The target is a DUF7660 domain-containing protein from Bacteria, and the sequence used here may be a single domain of it: MKLHDLLESVTDEQSFLAFVEALREDREIDATAEKASPSSPYGPTQGGWENVTIESFLESACSWAEDTGFGESQNLSDASPWRKFATFLYLGKIYE

The binder is a nanobody of 112 residues, and its starting sequence is: EVQLVESGGGLVQAGGSLRLSCVASGIDIGGRFMAWYRQPPGNERDWVATIGRYGTNYADSVKGRFTVSRDNAKNTLYLQMNSLEPEDTATYYCWDLRSRIWGQGTLVTVSS

Here is the predicted structure of the unmutated complex.
């Protein structure tokens, strides 16, 4: 399952919650895979997680928001708030 | 062992409706993150819809026309497809995220 496809379809509370649930499941699957076969500490995990602590996840999401004007530079100004918040959480996974 | 069995596919005219069923065994579908996918002839499998404990999400191409739901008593996932278009022609698959099990698929053909 591609989280990006779900993210692009977020428009309301129901699709936002479904996305957040998918993101949590993606983290759990990744953590299980890393336990079985650990990746290098200097790159992302097997499932593409750059940030695997609550602290680094939140810091990276906030850094993305600062760097992009909460997605304004990525054409998110007119997106629903639900999509903006889902994007914020997704960037917590991948932003570095 | 987890099994997912899709049914309800068939031939339908454009503008018509169809309801797909996915009967699960070996798992309790209540609260699980499950999805519908479809594979158009000669193409890759595309995401259609997800249903979890807290919400649902739909691909933009089906939003407003398709509805995913489940009946926990029957351990069955549904896809209600309305306003069908020829572009909806595909084999439709049920999928469970945690087990990573696919069903066998059910063919939907939408004629113009």
């Amino acid at each position: 399952m591609k989280l990006h496809d779900l993210l692009e379809s977020v428009t309301d509370e129901q699709s936002f919650l479904a996305f957040v649930e998918a993101l949590r499941e993606d983290r759990e699957i990744d953590a299980t895979a890393e336990k079985a076969s650990p990746s290098s500490p200097y790159g992302p995990t097997q499932g593409g997680w750059e940030n695997v602590t609550i602290e680094s996840f939140l810091e990276s999401a906030c850094s993305w928001a600062e760097d992009t004007g909460f997605g304004e530079s990525q054409n998110l100004s007119d997106a629903s708030p639900w999509r903006k918040f889902a994007t914020f959480l997704y960037l917590g996974k991948i932003y570095e | 062992e987890v099994q997912l069995v899709e049914s309800g596919g068939g031939l339908v005219q454009a503008g018509g409706s169809l309801r797909l069923s996915c009967v699960a065994s070996g798992i309790d579908i209540g609260g699980r993150f499950m999805a519908w996918y479809r594979q158009p002839p000669g193409n890759e499998r595309d995401w259609v819809a997800t249903i979890g404990r807290y919400g649902t999400n739909y691909a933009d191409s089906v939003k407003g026309r398709f509805t995913v739901s489940r009946d926990n008593a029957k351990n069955t996932l549904y896809l209600q497809m309305n306003s069908l278009e020829p572009e909806d022609t595909a084999t439709y698959y049920c999928w469970d995220l945690r087990s990573r099990i696919w069903g066998q698929g059910t063919l939907v053909t939408v004629s113009s």

Residues are numbered sequentially along each chain, not by an antibody scheme. Every structure described here, and every gain, loss or tie, is a computational estimate and not a measurement.

The nanobody is modelled against a largely helical face of the target, with a few loop residues at its edge. That face mixes apolar residues (Met1, Leu6, Ala18, Ala22, Ile29) with many acidic ones (Glu21, Glu25, Asp26, Glu28).

In CDR1, the binder's Phe33 rests against the target's Met1, Glu21 and Ala22. In CDR2, Thr50 touches Leu6, the backbones of Arg53 and Tyr54 hydrogen-bond to Glu21, Thr56 pairs backbone to backbone with Ser15, the Asn57 side chain hydrogen-bonds to the backbone of Leu6, and the Tyr58 backbone hydrogen-bonds to Ser9. In CDR3, Trp95 covers Met1, Leu97 reaches Met1, Glu25 and Ile29, and Arg98 forms salt bridges with Glu25 and Glu28, although Arg24 sits close by with the same charge. From the framework, Trp47 lies against Asp5, Leu6 and Ser9, and the Lys63 side chain hydrogen-bonds to the backbone of Ser9.

Each step places one or more mutations in the reference, meaning the best design so far. A variant becomes the new reference only if it is predicted to bind better.

Here's my read on F33Y + G55T: probably a large loss in affinity. Phe33 touches Met1, Glu21 and Ala22, while Gly55, in CDR2, only grazes Gln14, Ala18 and Glu21. The variant cannot be placed reliably at the site, so there are no new contacts to compare. Both mutations add a hydroxyl group, which may suit these spots poorly, but the pair cannot be separated. The reference stays.

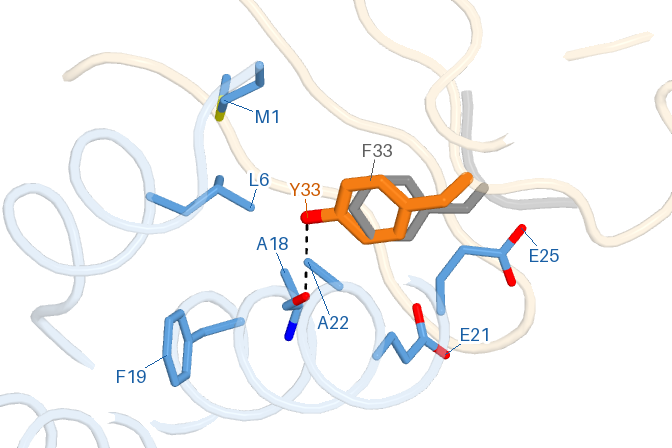
Close-up of F33Y, with the old side chain in gray, the new one in orange and target residues, including Met1, Glu21 and Ala22, in blue. Throughout, dashed lines are the polar contacts of just the one model drawn; the discussion ignores those that don't recur across predictions.

What the F33W + R53N + G55L variant is predicted to do to binding, relative to the reference, is reduce it by a large margin. Position 33 faces Met1, Glu21 and Ala22; Arg53 offers its backbone to Glu21; Gly55 lies near Gln14, Ala18 and Glu21. None of these contacts can be traced in the variant, whose modelled position is unreliable. Trp and Leu are bulkier than the residues they replace, so crowding is one possible cause. The reference is unchanged.

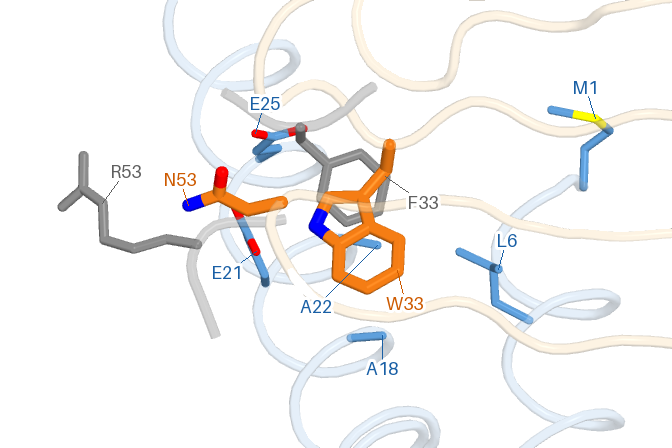
Close-up of F33W and R53N beside the target's Met1, Glu21, Ala22 and Glu25.

The binder bearing G55L + Y58N + R98N is expected to stick to the target far worse than the reference. Gly55 makes only slight contact, Tyr58 hydrogen-bonds to Ser9 through its backbone, and Arg98 bridges Glu25 and Glu28. Again the model gives no dependable placement. Asn98 carries no charge to answer those acids, which may contribute, though three mutations are mixed together. The variant is set aside.

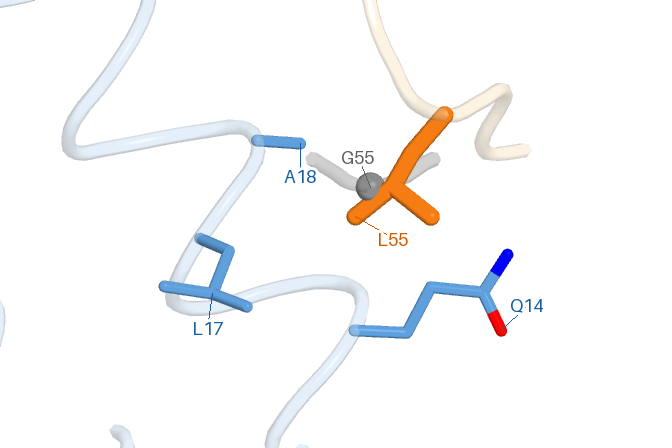
Close-up of G55L with the target's Gln14, Leu17 and Ala18.

It seems that F33D + T56I + W95L, when placed in the reference, is predicted to be strongly unfavorable to binding. Phe33 and Trp95 both touch Met1, and Thr56 pairs with Ser15 through its backbone. The variant's own contacts remain unknown for want of a trustworthy pose. Asp33 would bring a negative charge towards Glu21, a plausible source of repulsion, but the other two mutations may also matter. The reference holds.

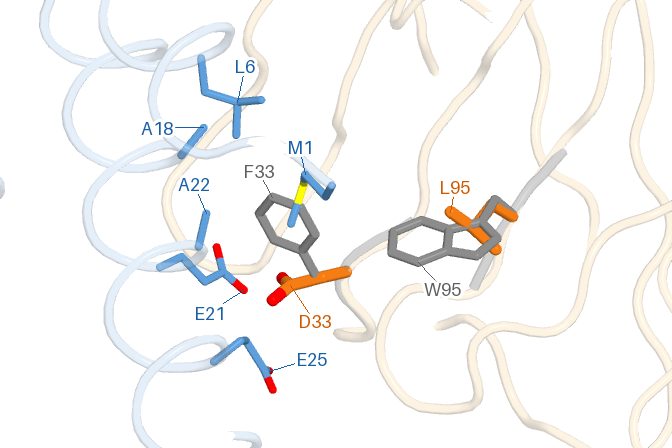
Close-up of F33D and W95L laid onto the earlier design's pose, near the target's Met1, Glu21 and Ala22.

Here's my read on Y54F + L97F: probably a large loss in affinity. Tyr54 lies against Glu21 and also hydrogen-bonds to it through the backbone; Leu97 touches Met1, Glu25 and Ile29. Y54F removes only a hydroxyl, while L97F swaps an aliphatic side chain for an aromatic one. With no reliable arrangement for the variant, the contacts don't say which change hurts. The reference is kept.

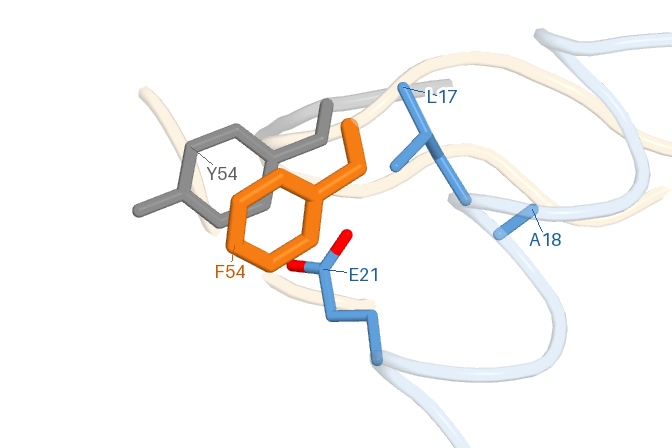
Close-up of Y54F laid onto the earlier design's pose, with the target's Leu17, Ala18 and Glu21.

What the F33I variant is predicted to do to binding, relative to the reference, is reduce it by a large margin. This mutation is tested alone, so the result belongs to it. Phe33 meets Met1, Glu21 and Ala22, and Ile33 is also apolar but smaller and not aromatic. The modelled complex is too uncertain to show what Ile33 would touch, so the cause stays open. The reference does not move.

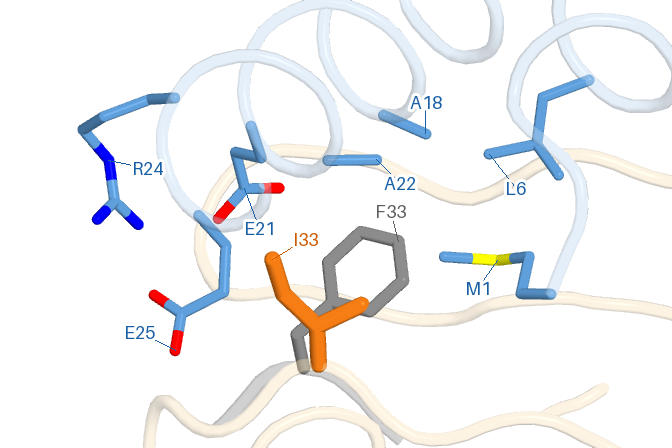
Close-up of F33I with the target's Met1, Glu21, Ala22 and Glu25.

The binder bearing T50Y + Y58F is expected to stick to the target far worse than the reference. Thr50 sits against Leu6, and Tyr58 hydrogen-bonds to Ser9 through its backbone. The variant has no pose worth trusting. Tyr50 is much larger than Thr and may not fit, but Y58F changes at the same time, so this is only a guess. The reference remains.

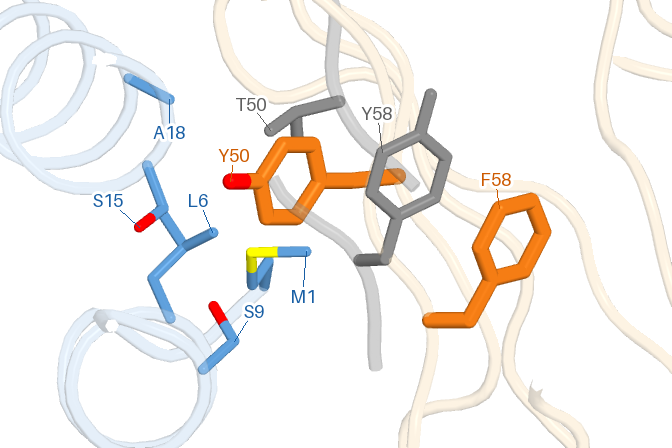
Close-up of T50Y and Y58F with the target's Met1, Leu6, Ser9, Ser15 and Ala18.

It seems that N57I, when placed in the reference, is predicted to be favorable to binding. Asn57, in CDR2, uses its side chain to hydrogen-bond to the backbone of Leu6 and also touches Ser15. Ile57 gives up that hydrogen bond and instead nestles against Leu6, Ser9, Val10, Ser15 and Ala18. An apolar side chain probably suits the neighboring Leu, Val and Ala better. Because the mutation is alone, the predicted gain is its own, and N57I joins the reference.

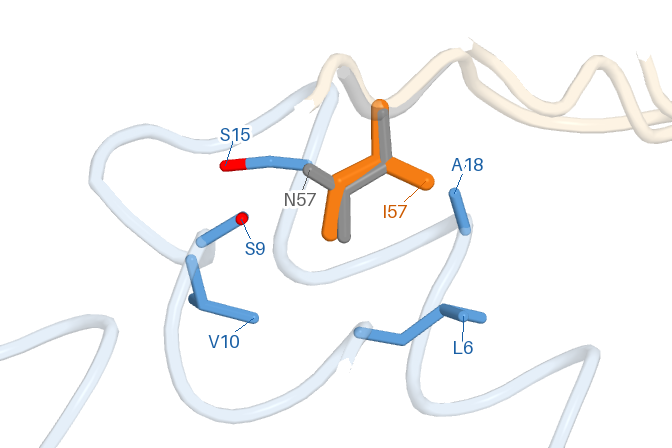
Close-up of N57I among the target's Leu6, Ser9, Val10, Ser15 and Ala18.

Here's my read on G31H + R98N: probably a large loss in affinity. In CDR1, Gly31 only brushes Glu21, and His31 does the same. At position 98, the salt bridges to Glu25 and Glu28 disappear, leaving Asn98 with faint contact to Glu25. Losing the positive charge among these acids is the likelier explanation, though the pair is not separated. The reference, with Ile57, stays.

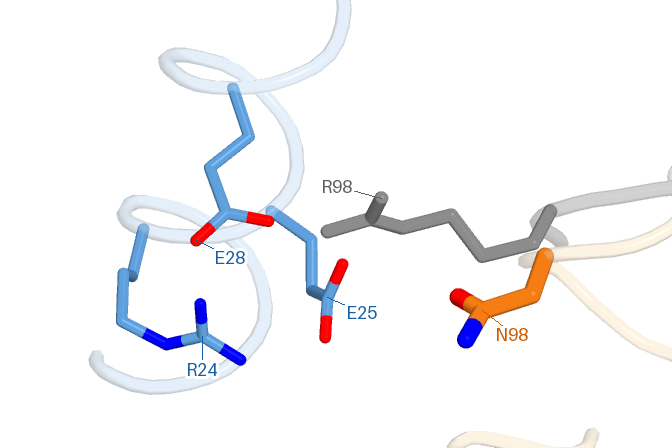
Close-up of R98N with the target's Arg24, Glu25 and Glu28.

What the F33M + L97M variant is predicted to do to binding, relative to the reference, is improve it. Phe33 touches Met1, Glu21, Ala22 and Glu25; Met33 keeps all but Met1. Leu97 touches Met1, Glu25 and Ile29, and Met97 adds Asp26. The longer, flexible Met side chain may help at 97, but the two mutations share the credit. Both carry forward.

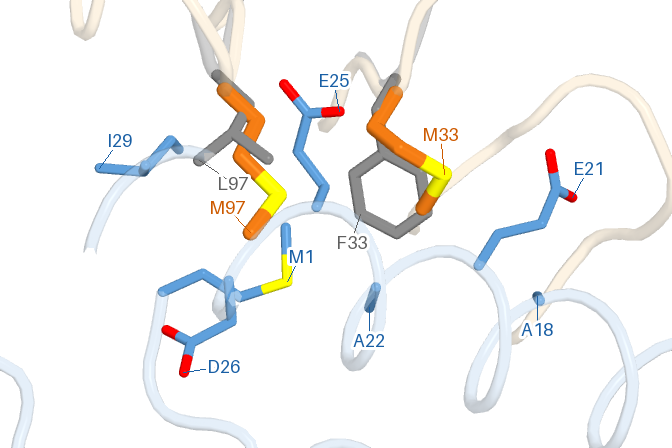
Close-up of F33M and L97M with the target's Met1, Glu21, Ala22, Glu25, Asp26 and Ile29.

The binder bearing R53K + Y58R is expected to stick to the target about as well as the reference. Lys53 keeps the backbone hydrogen bond to Glu21. Arg58 loses the backbone hydrogen bond to Ser9 and retains only light contact there. The surviving bond at 53 depends on the backbone, which may be why that side chain can change. With no predicted gain, neither mutation is carried forward.

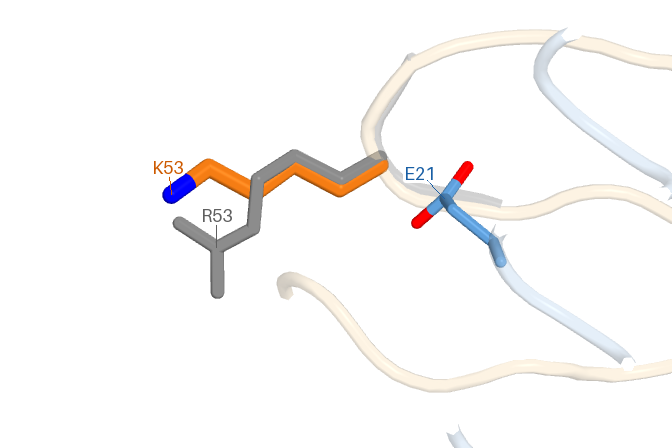
Close-up of R53K beside the target's Glu21.

It seems that M33F + I57N + R98E, when placed in the reference, is predicted to be strongly unfavorable to binding. Phe33 touches Met1, Leu6, Ala18, Glu21 and Ala22, and Thr50 regains Leu6. Asn57 recovers its side-chain hydrogen bond to the Leu6 backbone but loses Ser9, Val10 and Ala18. Glu98 replaces salt bridges with a like charge near Glu25, where repulsion is likely. The three effects cannot be divided, and the reference stands.

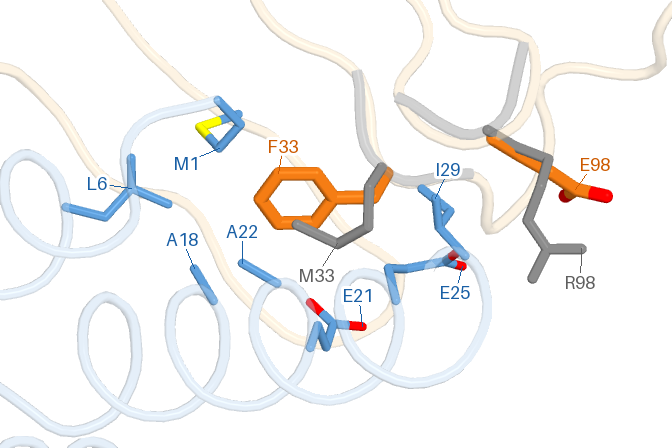
Close-up of M33F and R98E with the target's Met1, Glu21, Ala22, Glu25 and Ile29.

Here's my read on M33I + G52A + R100Q: probably a gain in affinity. Ile33 keeps Glu21 and Glu25 but lets go of Ala22, which Met97 now covers. In CDR2, Gly52 only grazes Glu21, whereas Ala52 rests against both Ala18 and Glu21. In CDR3, Arg100 has no steady partner, and Gln100 lightly meets Ile29. The small apolar methyl of Ala52 may help beside Ala18, but the gain belongs to the trio. All three join the reference.

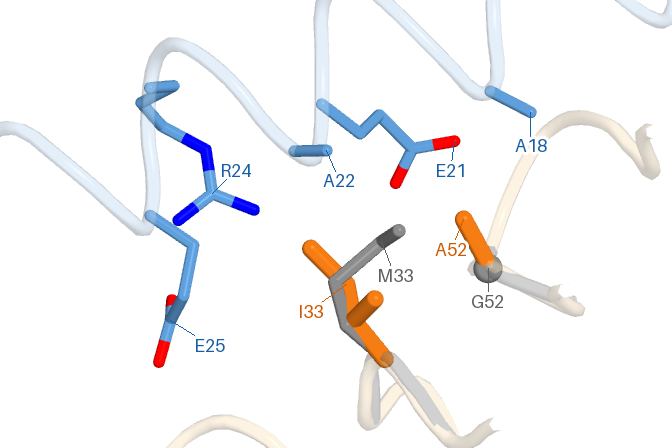
Close-up of M33I and G52A with the target's Ala18, Glu21, Ala22 and Glu25.

What the Y54Q + I57D + Q100A variant is predicted to do to binding, relative to the reference, is reduce it by a large margin. Tyr54 covers Leu17 and Glu21 and hydrogen-bonds to Glu21 through its backbone, Ile57 fills its apolar patch, and Gln100 lightly meets Ile29. The variant's placement is too doubtful to read new contacts. A charged Asp57 is a poor match for Leu6, Val10 and Ala18, a likely but unisolated cause. The reference is retained.

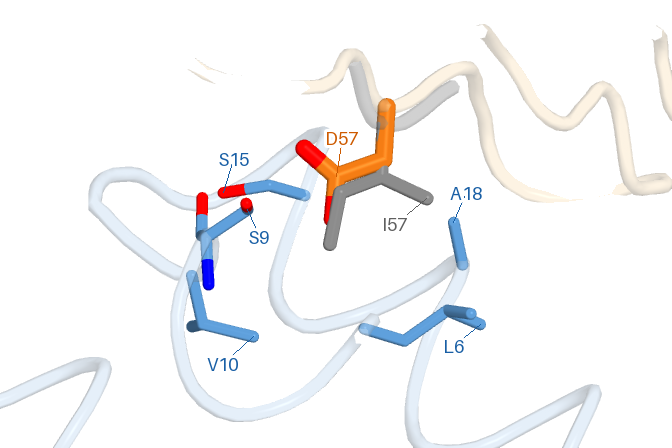
Close-up of I57D laid onto the earlier design's pose, with the target's Leu6, Ser9, Val10, Ser15 and Ala18.

The binder bearing M97Y + Q100F is expected to stick to the target worse than the reference. Tyr97 keeps Ala22, Glu25, Asp26 and Ile29, adds Met1 and hydrogen-bonds to Asp26, while Phe100 settles against Ile29. Elsewhere, Trp47 loses Asp5 and Arg98 loses its packing against Glu25. The contacts gained locally do not explain the predicted loss; those lost elsewhere may contribute. The reference stays in place.

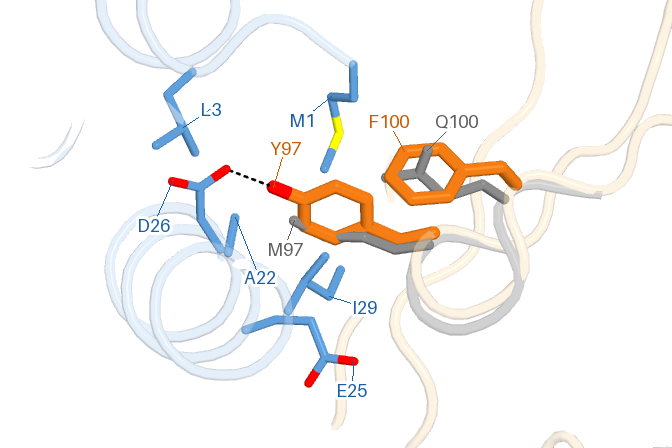
Close-up of M97Y and Q100F with the target's Met1, Ala22, Glu25, Asp26 and Ile29.

It seems that I33F + T56V, when placed in the reference, is predicted to be strongly unfavorable to binding. Phe33 adds Met1 and Ala22 to the Glu21 and Glu25 contacts of Ile33, and Val56 keeps the backbone pairing with Gln14 and Ser15. Yet Thr50 loses Met1, Met97 loses Ala22, and Arg98 loses its packing against Glu25. The larger aromatic ring may disturb these neighbors, though T56V cannot be excluded. The reference is not replaced.

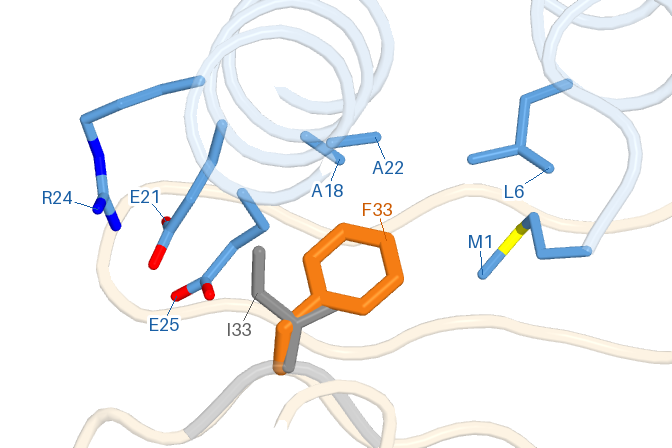
Close-up of I33F with the target's Met1, Glu21, Ala22 and Glu25.

The overall best is therefore the design carrying F33I, G52A, N57I, L97M and R100Q, predicted to bind far better than the start: EVQLVESGGGLVQAGGSLRLSCVASGIDIGGRIMAWYRQPPGNERDWVATIARYGTIYADSVKGRFTVSRDNAKNTLYLQMNSLEPEDTATYYCWDMRSQIWGQGTLVTVSS

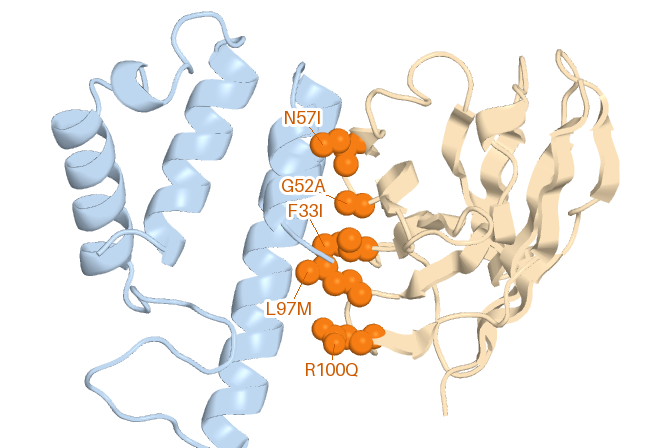
The whole final complex, with the target in pale blue, the binder in pale orange and the side chains that differ from the start shown as orange spheres.

What the predictions favor for this target is an apolar core edged with positive charge. Position 57 gives the clearest lesson: an aliphatic side chain such as Ile suits the patch of Leu6, Val10 and Ala18, while Asn is weaker and Asp appears in a variant with a large predicted loss. Position 97 favors flexible, apolar Met, and both variants with an aromatic residue there fare worse, though always alongside another mutation. At 52, a small Ala fits beside Ala18 and Glu21.

Position 33 depends on its surroundings. Ile is strongly unfavorable alone in the starting design, yet it belongs to the best one, so a side chain rejected once may deserve another test after its neighbors change. Asp, Tyr and Trp appear there only in variants with large predicted losses.

Position 98 calls for a positive charge facing Glu25 and Glu28; each variant with Asn or Glu there is far worse, though never in isolation. Tyr54 is best kept, as is Thr50, since the combinations that alter them do poorly. At 53 and 58 there is more freedom, as Lys and Arg together are nearly neutral. Trp95 and Thr56 change only in losing combinations, so keeping them is the cautious choice, while Trp47 and Lys63 make useful contacts but are never varied. Bulk at Gly55 and negative charge near the acidic residues are best avoided.